# Substitutions in a minibinder against an anti-sigma factor antagonist

The target is an anti-sigma factor antagonist from Mycobacteriaceae.

Target sequence: MDQRPPFPIVVGGRNNDCVISQEAIGRVVVVSVAGVLDMLTSPQLEAGIAEALQKGPSAVIIDLTDVNFLASAGMSALLAARDQVGPAIRFAVVADSPATSRPLTLVGLADVIGLHRTVSDARAAVEE

Starting binder sequence: SEEEKRKRIKELLKELSFLDEEYAEYKRTGKKPEIFKALKEYFENTVEKDEDRELFEFLIENAAYFIENN

Folding the sequences together gives this model.
């Protein structure tokens, strides 16, 4: 399966940059997003989740710690990610910044996506 | 219900998508969008709940901050 390269086209410029990385911790896959999550970059997240699911995980955690801009299309992508993972696999999102956790809470997504402040908290929730 | 909650969230995010389109147009062309005018009209005519109003105000400020610093 060909994945988008880990190197964004432009980093630190005025373009929409997104870097997706993954780490398996036991049966939990943490998909980390860095940069901008919007309409242009959300396909990278979708592809990353599809790759994570191929590993047969018990849980998928989306880590937004390094996201500095979360557009409404990015929030839509997170709701779609919850649905992509499905009800049989545990799902959580990590966000703890004004750019991410605040809008997610205000729009009403926090409990829908399982919002936690840290990866450690998210892991505890999905591993119980 | 959970289905009604999800439907409302999807509708709200869809109504916010024009903000994303204005931002994307700015990134593509370098021409500053009329983002404040569009958001004001949307705010005045559409948003009735306090939480939704707070969301729009935050998104306006967040987009302005991001444009100024990136």
């Amino acid at each position: 399966m060909d994945q988008r390269p880990p190197f964004p086209i432009v980093v630190g410029g005025r373009n929409n940059d997104c870097v997706i990385s993954q780490e398996a911790i036991g049966r939990v896959v943490v998909v980390s997003v860095a940069g901008v999550l919007d309409m242009l970059t959300s396909p990278q997240l979708e592809a990353g989740i599809a790759e994570a699911l191929q590993k047969g995980p018990s849980a998928v955690i989306i880590d937004l710690t390094d996201v500095n801009f979360l557009a409404s299309a990015g929030m839509s992508a997170l709701l779609a990610a919850r649905d992509q993972v499905g009800p049989a696999i545990r799902f959580a999102v990590v966000a703890d910044s004004p750019a991410t956790s605040r809008p997610l809470t205000l729009v009403g997504l926090a409990d829908v996506i399982g919002l936690h402040r840290t990866v450690s908290d998210a892991r505890a929730a999905v591993e119980e | 219900s959970e289905e009604e909650k999800r439907k409302r969230i999807k509708e709200l995010l869809k109504e916010l998508s024009f903000l994303d389109e204005e931002y994307a147009e700015y990134k593509r062309t370098g021409k500053k969008p009329e983002i404040f005018k569009a958001l004001k009209e949307y705010f005045e005519n559409t948003v009735e709940k306090d939480e939704d109003r707070e969301l729009f105000e935050f998104l306006i400020e967040n987009a302005a901050y991001f444009i100024e610093n990136n």

The structures described here, and the binding outcomes drawn from them, are computed rather than measured.

## Trial 1: L55F

L55F is predicted to weaken binding relative to the starting design, which remains the template (the best design so far). The binder's Leu55, in helix 3, lies against the target's Pro103, Leu106 and Val107. The variant cannot be placed reliably, suggesting that this hydrophobic patch suits leucine better than a bulky, rigid ring.

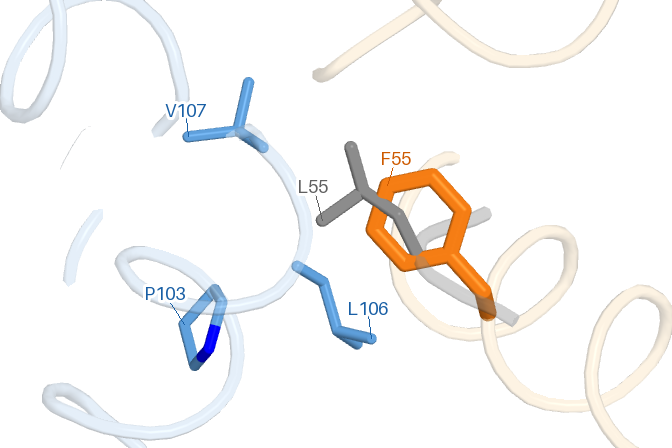
L55F overlaid on the template's pose near target Pro103, Leu106 and Val107, with the old side chain gray, the new one orange and target residues blue. These views use one predicted model apiece and draw its polar contacts as dashes; the text follows the consensus of the predictions, so the two can differ.

## Trial 2: E2S

With E2S, predicted affinity is essentially unchanged, and the template stands. The binder's Glu2, at the start of helix 1, only grazes target Val112, so serine gives up little by making no lasting contact.

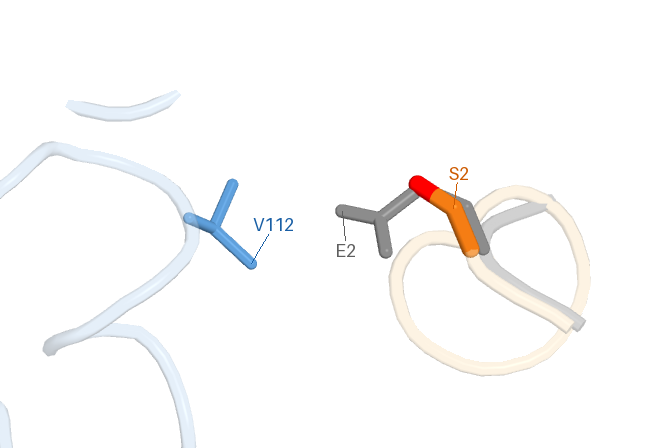
E2S beside target Val112.

## Trial 3: E2L and N62E

Predicted affinity decreases sharply with E2L and N62E, and both are discarded. Binder Glu2 brushes target Val112, while binder Asn62 brushes target Phe69 and Ala99. These faint contacts do not explain why the variant has no dependable bound structure, and neither substitution can be singled out.

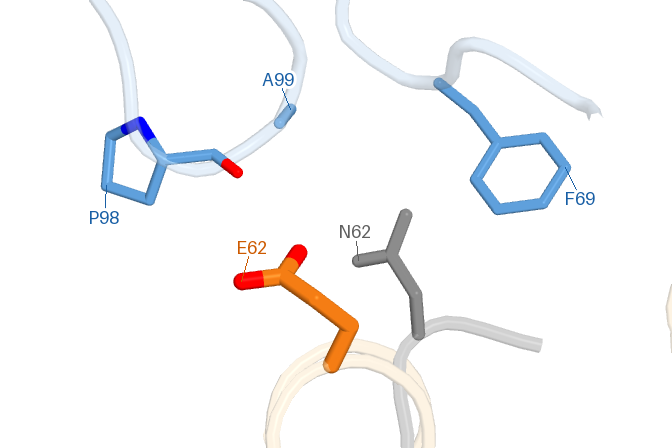
N62E near target Phe69, Pro98 and Ala99.

## Trial 4: K5R, I9Q, L13I and E54K

Together, K5R, I9Q, L13I and E54K are predicted to weaken binding greatly, so the template stays. Binder Lys5 makes only glancing contacts, but Ile9 rests on target Gly108 and Leu109, and binder Leu13 on target Ser72, Met75, Ser76 and Val107. Binder Glu54 forms a salt bridge with target Arg102.

The variant's placement is uncertain. Polar glutamine, a reshaped side chain at 13, or lysine repelling the arginine could each contribute.

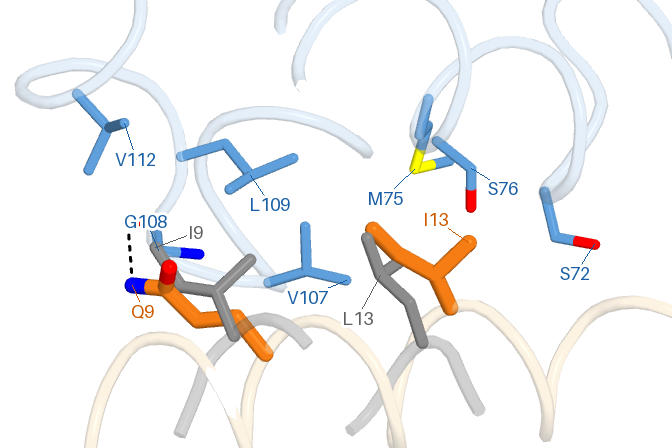
L13I and I9Q near target Ser72, Met75, Ser76, Val107, Gly108 and Leu109.

## Trial 5: E48K and F58H

Predicted affinity increases with E48K and F58H, and the pair enters the template. Binder position 48, in a loop, has no steady target contact before or after. In helix 3, His58 keeps the packing of Phe58 against target Pro98, Arg102 and Pro103, and adds target Leu106.

Both His58 and binder Asn62 now hydrogen-bond to the backbone of target Pro98. A ring that both packs and hydrogen-bonds plausibly suits this site, though its effect is not isolated.

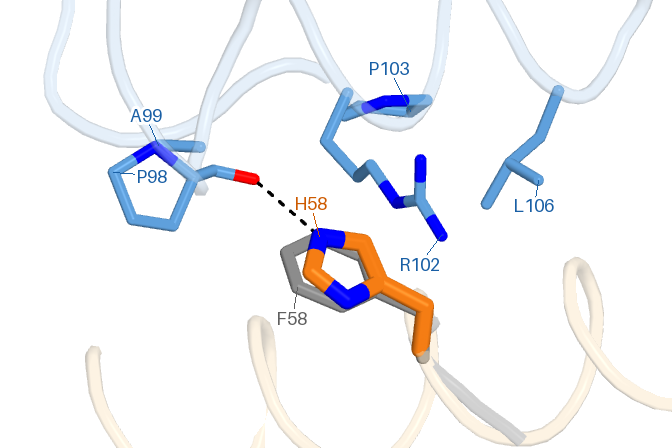
F58H among target Pro98, Arg102, Pro103 and Leu106.

## Trial 6: A24L

A24L is predicted to strengthen binding and is carried forward. The binder's Ala24, in helix 1, makes no consistent contact, whereas leucine reaches target Met39 and Leu40. The longer side chain probably helps by covering these nonpolar loop residues.

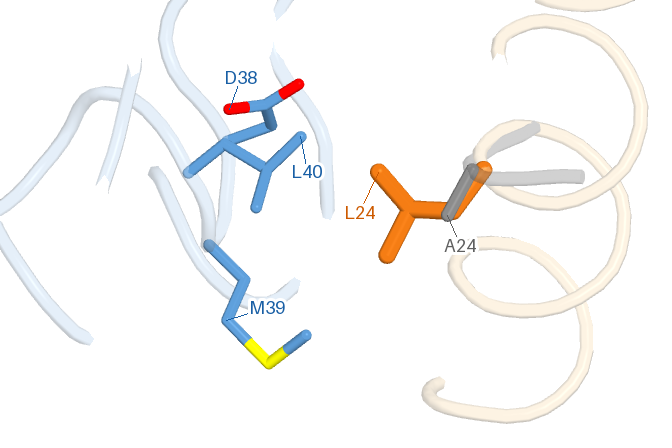
A24L near target Asp38, Met39 and Leu40.

## Trial 7: L59M

Predicted affinity is higher with L59M, which joins the template. The binder's Leu59 touches target Met75 and Pro103; methionine keeps both and reaches target Ala71, perhaps because its unbranched chain adapts better to the space. Elsewhere, binder Lys5 gains a salt bridge to target Asp111, and binder Ile9 meets target Val107.

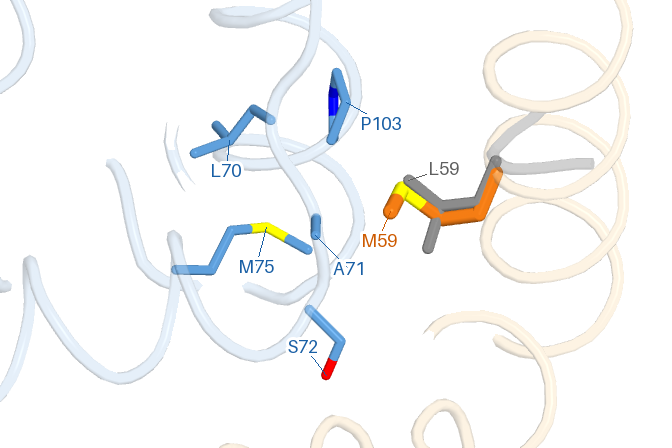
L59M near target Ala71, Met75 and Pro103.

## Trial 8: K5R, Y23R, P33E and A63L

The combination of K5R, Y23R, P33E and A63L increases predicted affinity and becomes the template. Replacing binder Tyr23 with arginine gives up target Val36 but keeps Phe69 and turns packing on Asp38 into a salt bridge. Binder Leu63 lies against target Phe69, as alanine did. Binder Arg5 trades the salt bridge with target Asp111 for packing on Val112, while binder position 33 remains out of contact.

Binder Lys27 exchanges its salt bridge to target Asp38 for contacts with Arg14, and binder Leu24 loses target Met39. The new charge pair at 23 may help, but credit belongs to the group.

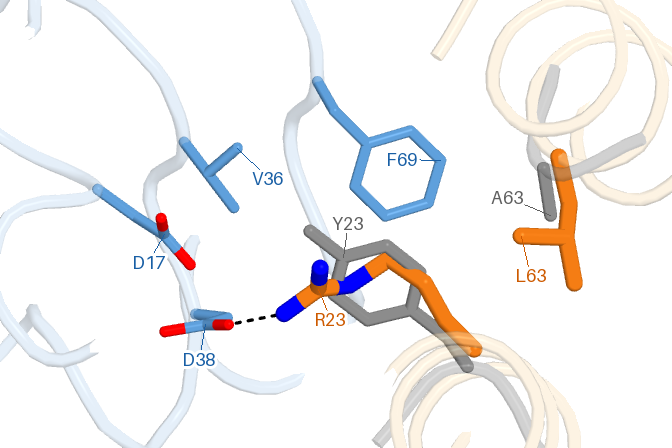
Y23R and A63L near target Asp17, Val36, Asp38 and Phe69.

## Trial 9: E21K

E21K leaves predicted affinity about level and is not kept. Neither side chain at binder position 21 engages the target, which probably explains why the charge reversal is tolerated. Binder Leu13 loses its packing on target Ser72, and binder Lys27 some contacts with target Arg14, at no evident cost.

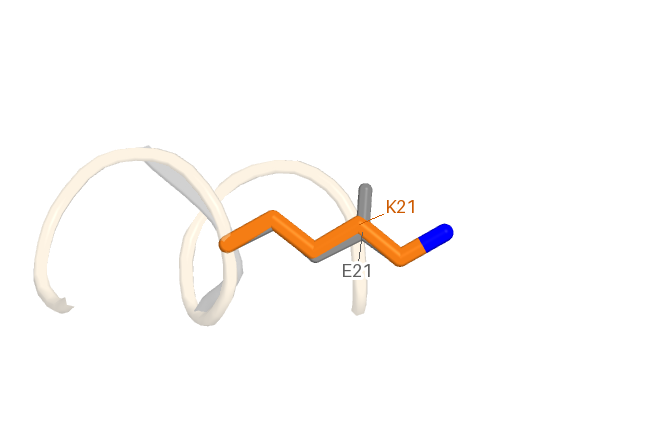
E21K, with no target residue close enough to draw.

## Trial 10: L16Y and E54D

Predicted affinity is much lower with L16Y and E54D, so neither is adopted. Binder Leu16 skims target Ser72 and Met75; tyrosine skims only Ser72. Binder Asp54 loses the salt bridge that glutamate makes with target Arg102 and scarcely reaches target Leu106. Aspartate keeps the charge but is one carbon shorter, so reach may matter, although the tyrosine could also be responsible.

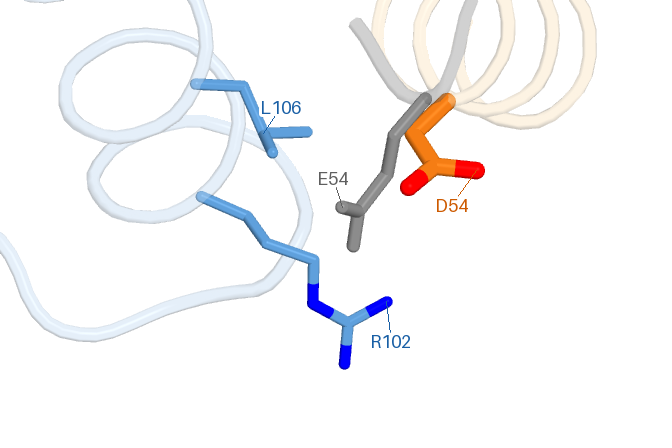
E54D beside target Arg102 and Leu106.

## Trial 11: F66I

F66I has little effect on predicted affinity, and the template is retained. The binder's Phe66 covers target Val36, Asn68 and Phe69, while isoleucine touches only Phe69. The full aromatic footprint thus seems dispensable, as do the contacts between binder Lys27 and target Arg14, which also disappear.

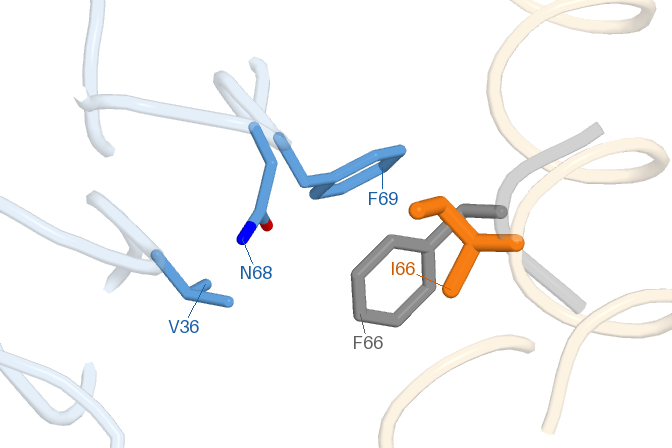
F66I near target Val36, Asn68 and Phe69.

## Trial 12: E3P and Y65K

E3P with Y65K is predicted to bind about as well as the template and is set aside. Neither binder position holds a target contact before or after. Proline often disrupts helices but is probably tolerated here because it falls at the beginning of helix 1.

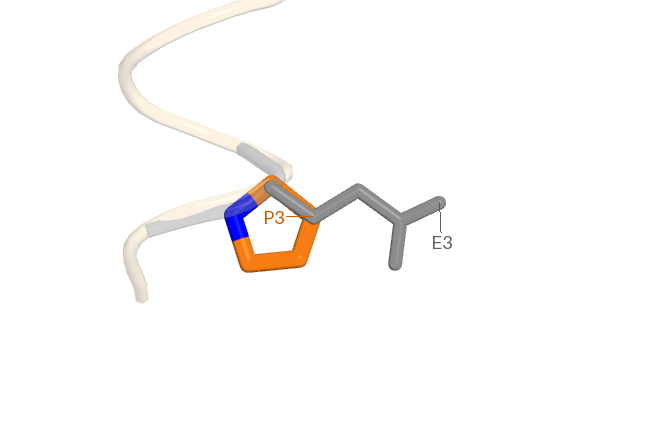
E3P, with no target residue close enough to draw.

## Trial 13: V47A and E51P

Predicted affinity holds steady with V47A and E51P, leaving the template as it is. Binder positions 47, in a loop, and 51, in helix 3, stay out of contact with the target, consistent with the neutral result.

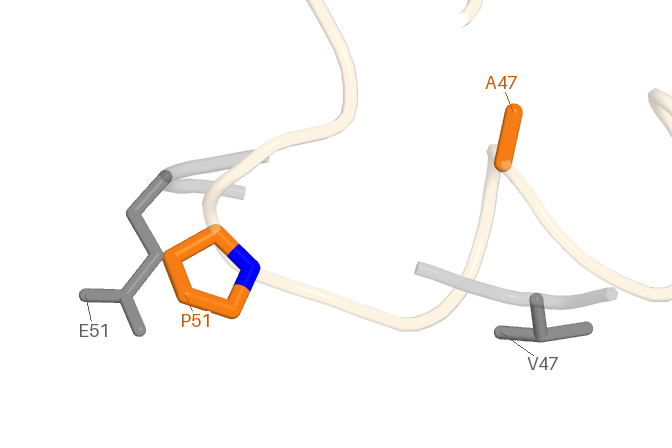
V47A and E51P, with the template overlaid on the variant's pose and no target residue close enough to draw.

## Trial 14: R5I, L12V, M59E and F66I

Combining R5I, L12V, M59E and F66I greatly decreases predicted affinity, and the set is dropped. In the template, binder Arg5 touches target Val112, binder Leu12 meets target Val107, and binder Met59 rests on target Met75 and Pro103.

No reliable complex emerges for the variant. F66I alone is tolerated, so suspicion falls mainly on the others. Burying glutamate against the nonpolar partners of position 59 is a plausible but unproven cause.

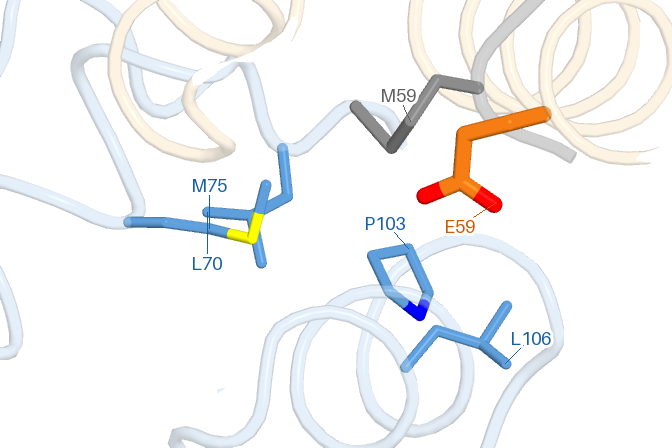
M59E overlaid on the template's pose near target Leu70, Met75, Pro103 and Leu106.

## Trial 15: L63F

L63F is predicted to weaken binding, so leucine stays. Both side chains at binder position 63 lie against target Phe69. Binder Lys27 loses hydrogen bonds to target Arg14, but neutral variants lose these too. The contacts leave the decrease unexplained.

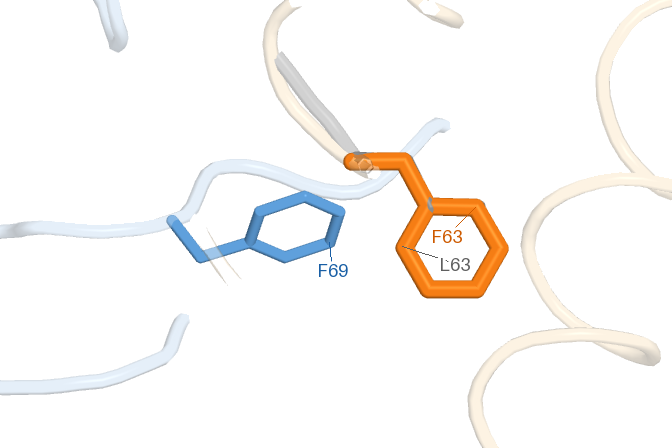
L63F beside target Phe69.

## Trial 16: E11S

With E11S, predicted affinity is much the same, and the template is unchanged. Neither glutamate nor serine at binder position 11, in helix 1, makes a lasting target contact.

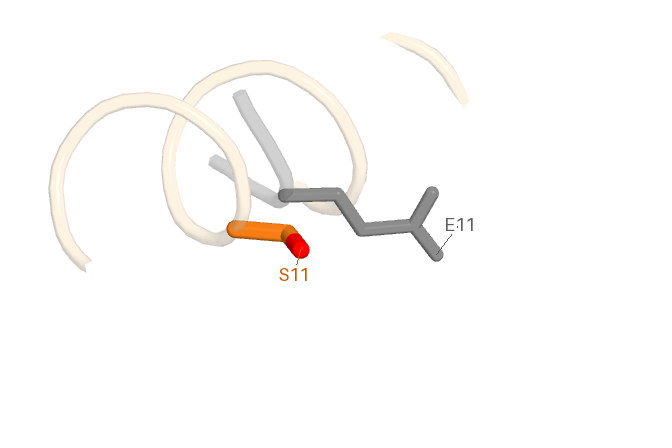
E11S, with no target residue close enough to draw.

## The final design

The best design is the template from trial 8, carrying K5R, Y23R, A24L, P33E, E48K, F58H, L59M and A63L. Its predicted affinity is far higher than that of the starting design, and its interface is modelled with confidence.

Final binder sequence: SEEERRKRIKELLKELSFLDEERLEYKRTGKKEEIFKALKEYFENTVKKDEDRELFEHMIENLAYFIENN

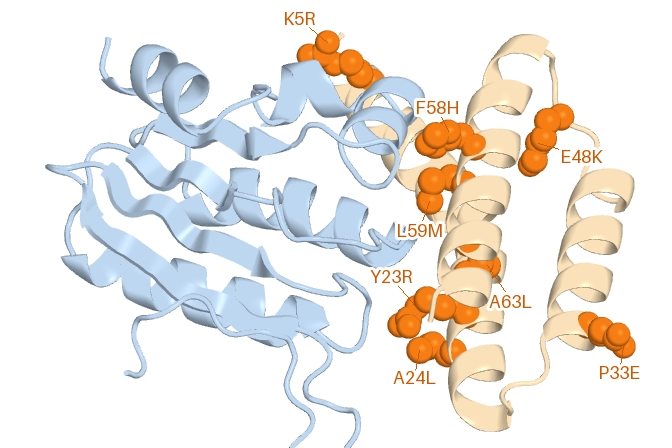
The final complex, with the target pale blue, the binder pale orange and side chains that differ from the start as orange spheres.

## What this target wants from a binder

The predictions favor aliphatic side chains at binder positions 9, 12, 13, 55 and 59, covering the target surface around Met75, Pro103, Leu106 and Val107. Single substitutions support leucine at 55 and methionine at 59, along with leucine at 24 to reach target Leu40. Near target Phe69, binder position 63 prefers leucine to phenylalanine, while 66 accepts phenylalanine or isoleucine.

The favored design also matches charges, pairing binder Arg6, Arg23 and Glu54 with target Asp83, Asp38 and Arg102, respectively. Binder His58 and Asn62 hydrogen-bond to the backbone of target Pro98, and binder Asp20 to that of target Ser72 and Ala73. These polar residues are either untested or changed only in groups, so their individual value is less certain.

The predictions argue against phenylalanine at binder positions 55 and 63 and, more tentatively, against polar or charged residues at 9 and 59 or a shortened or reversed charge at 54. Substitutions confined to binder positions with no steady target contact make little predicted difference.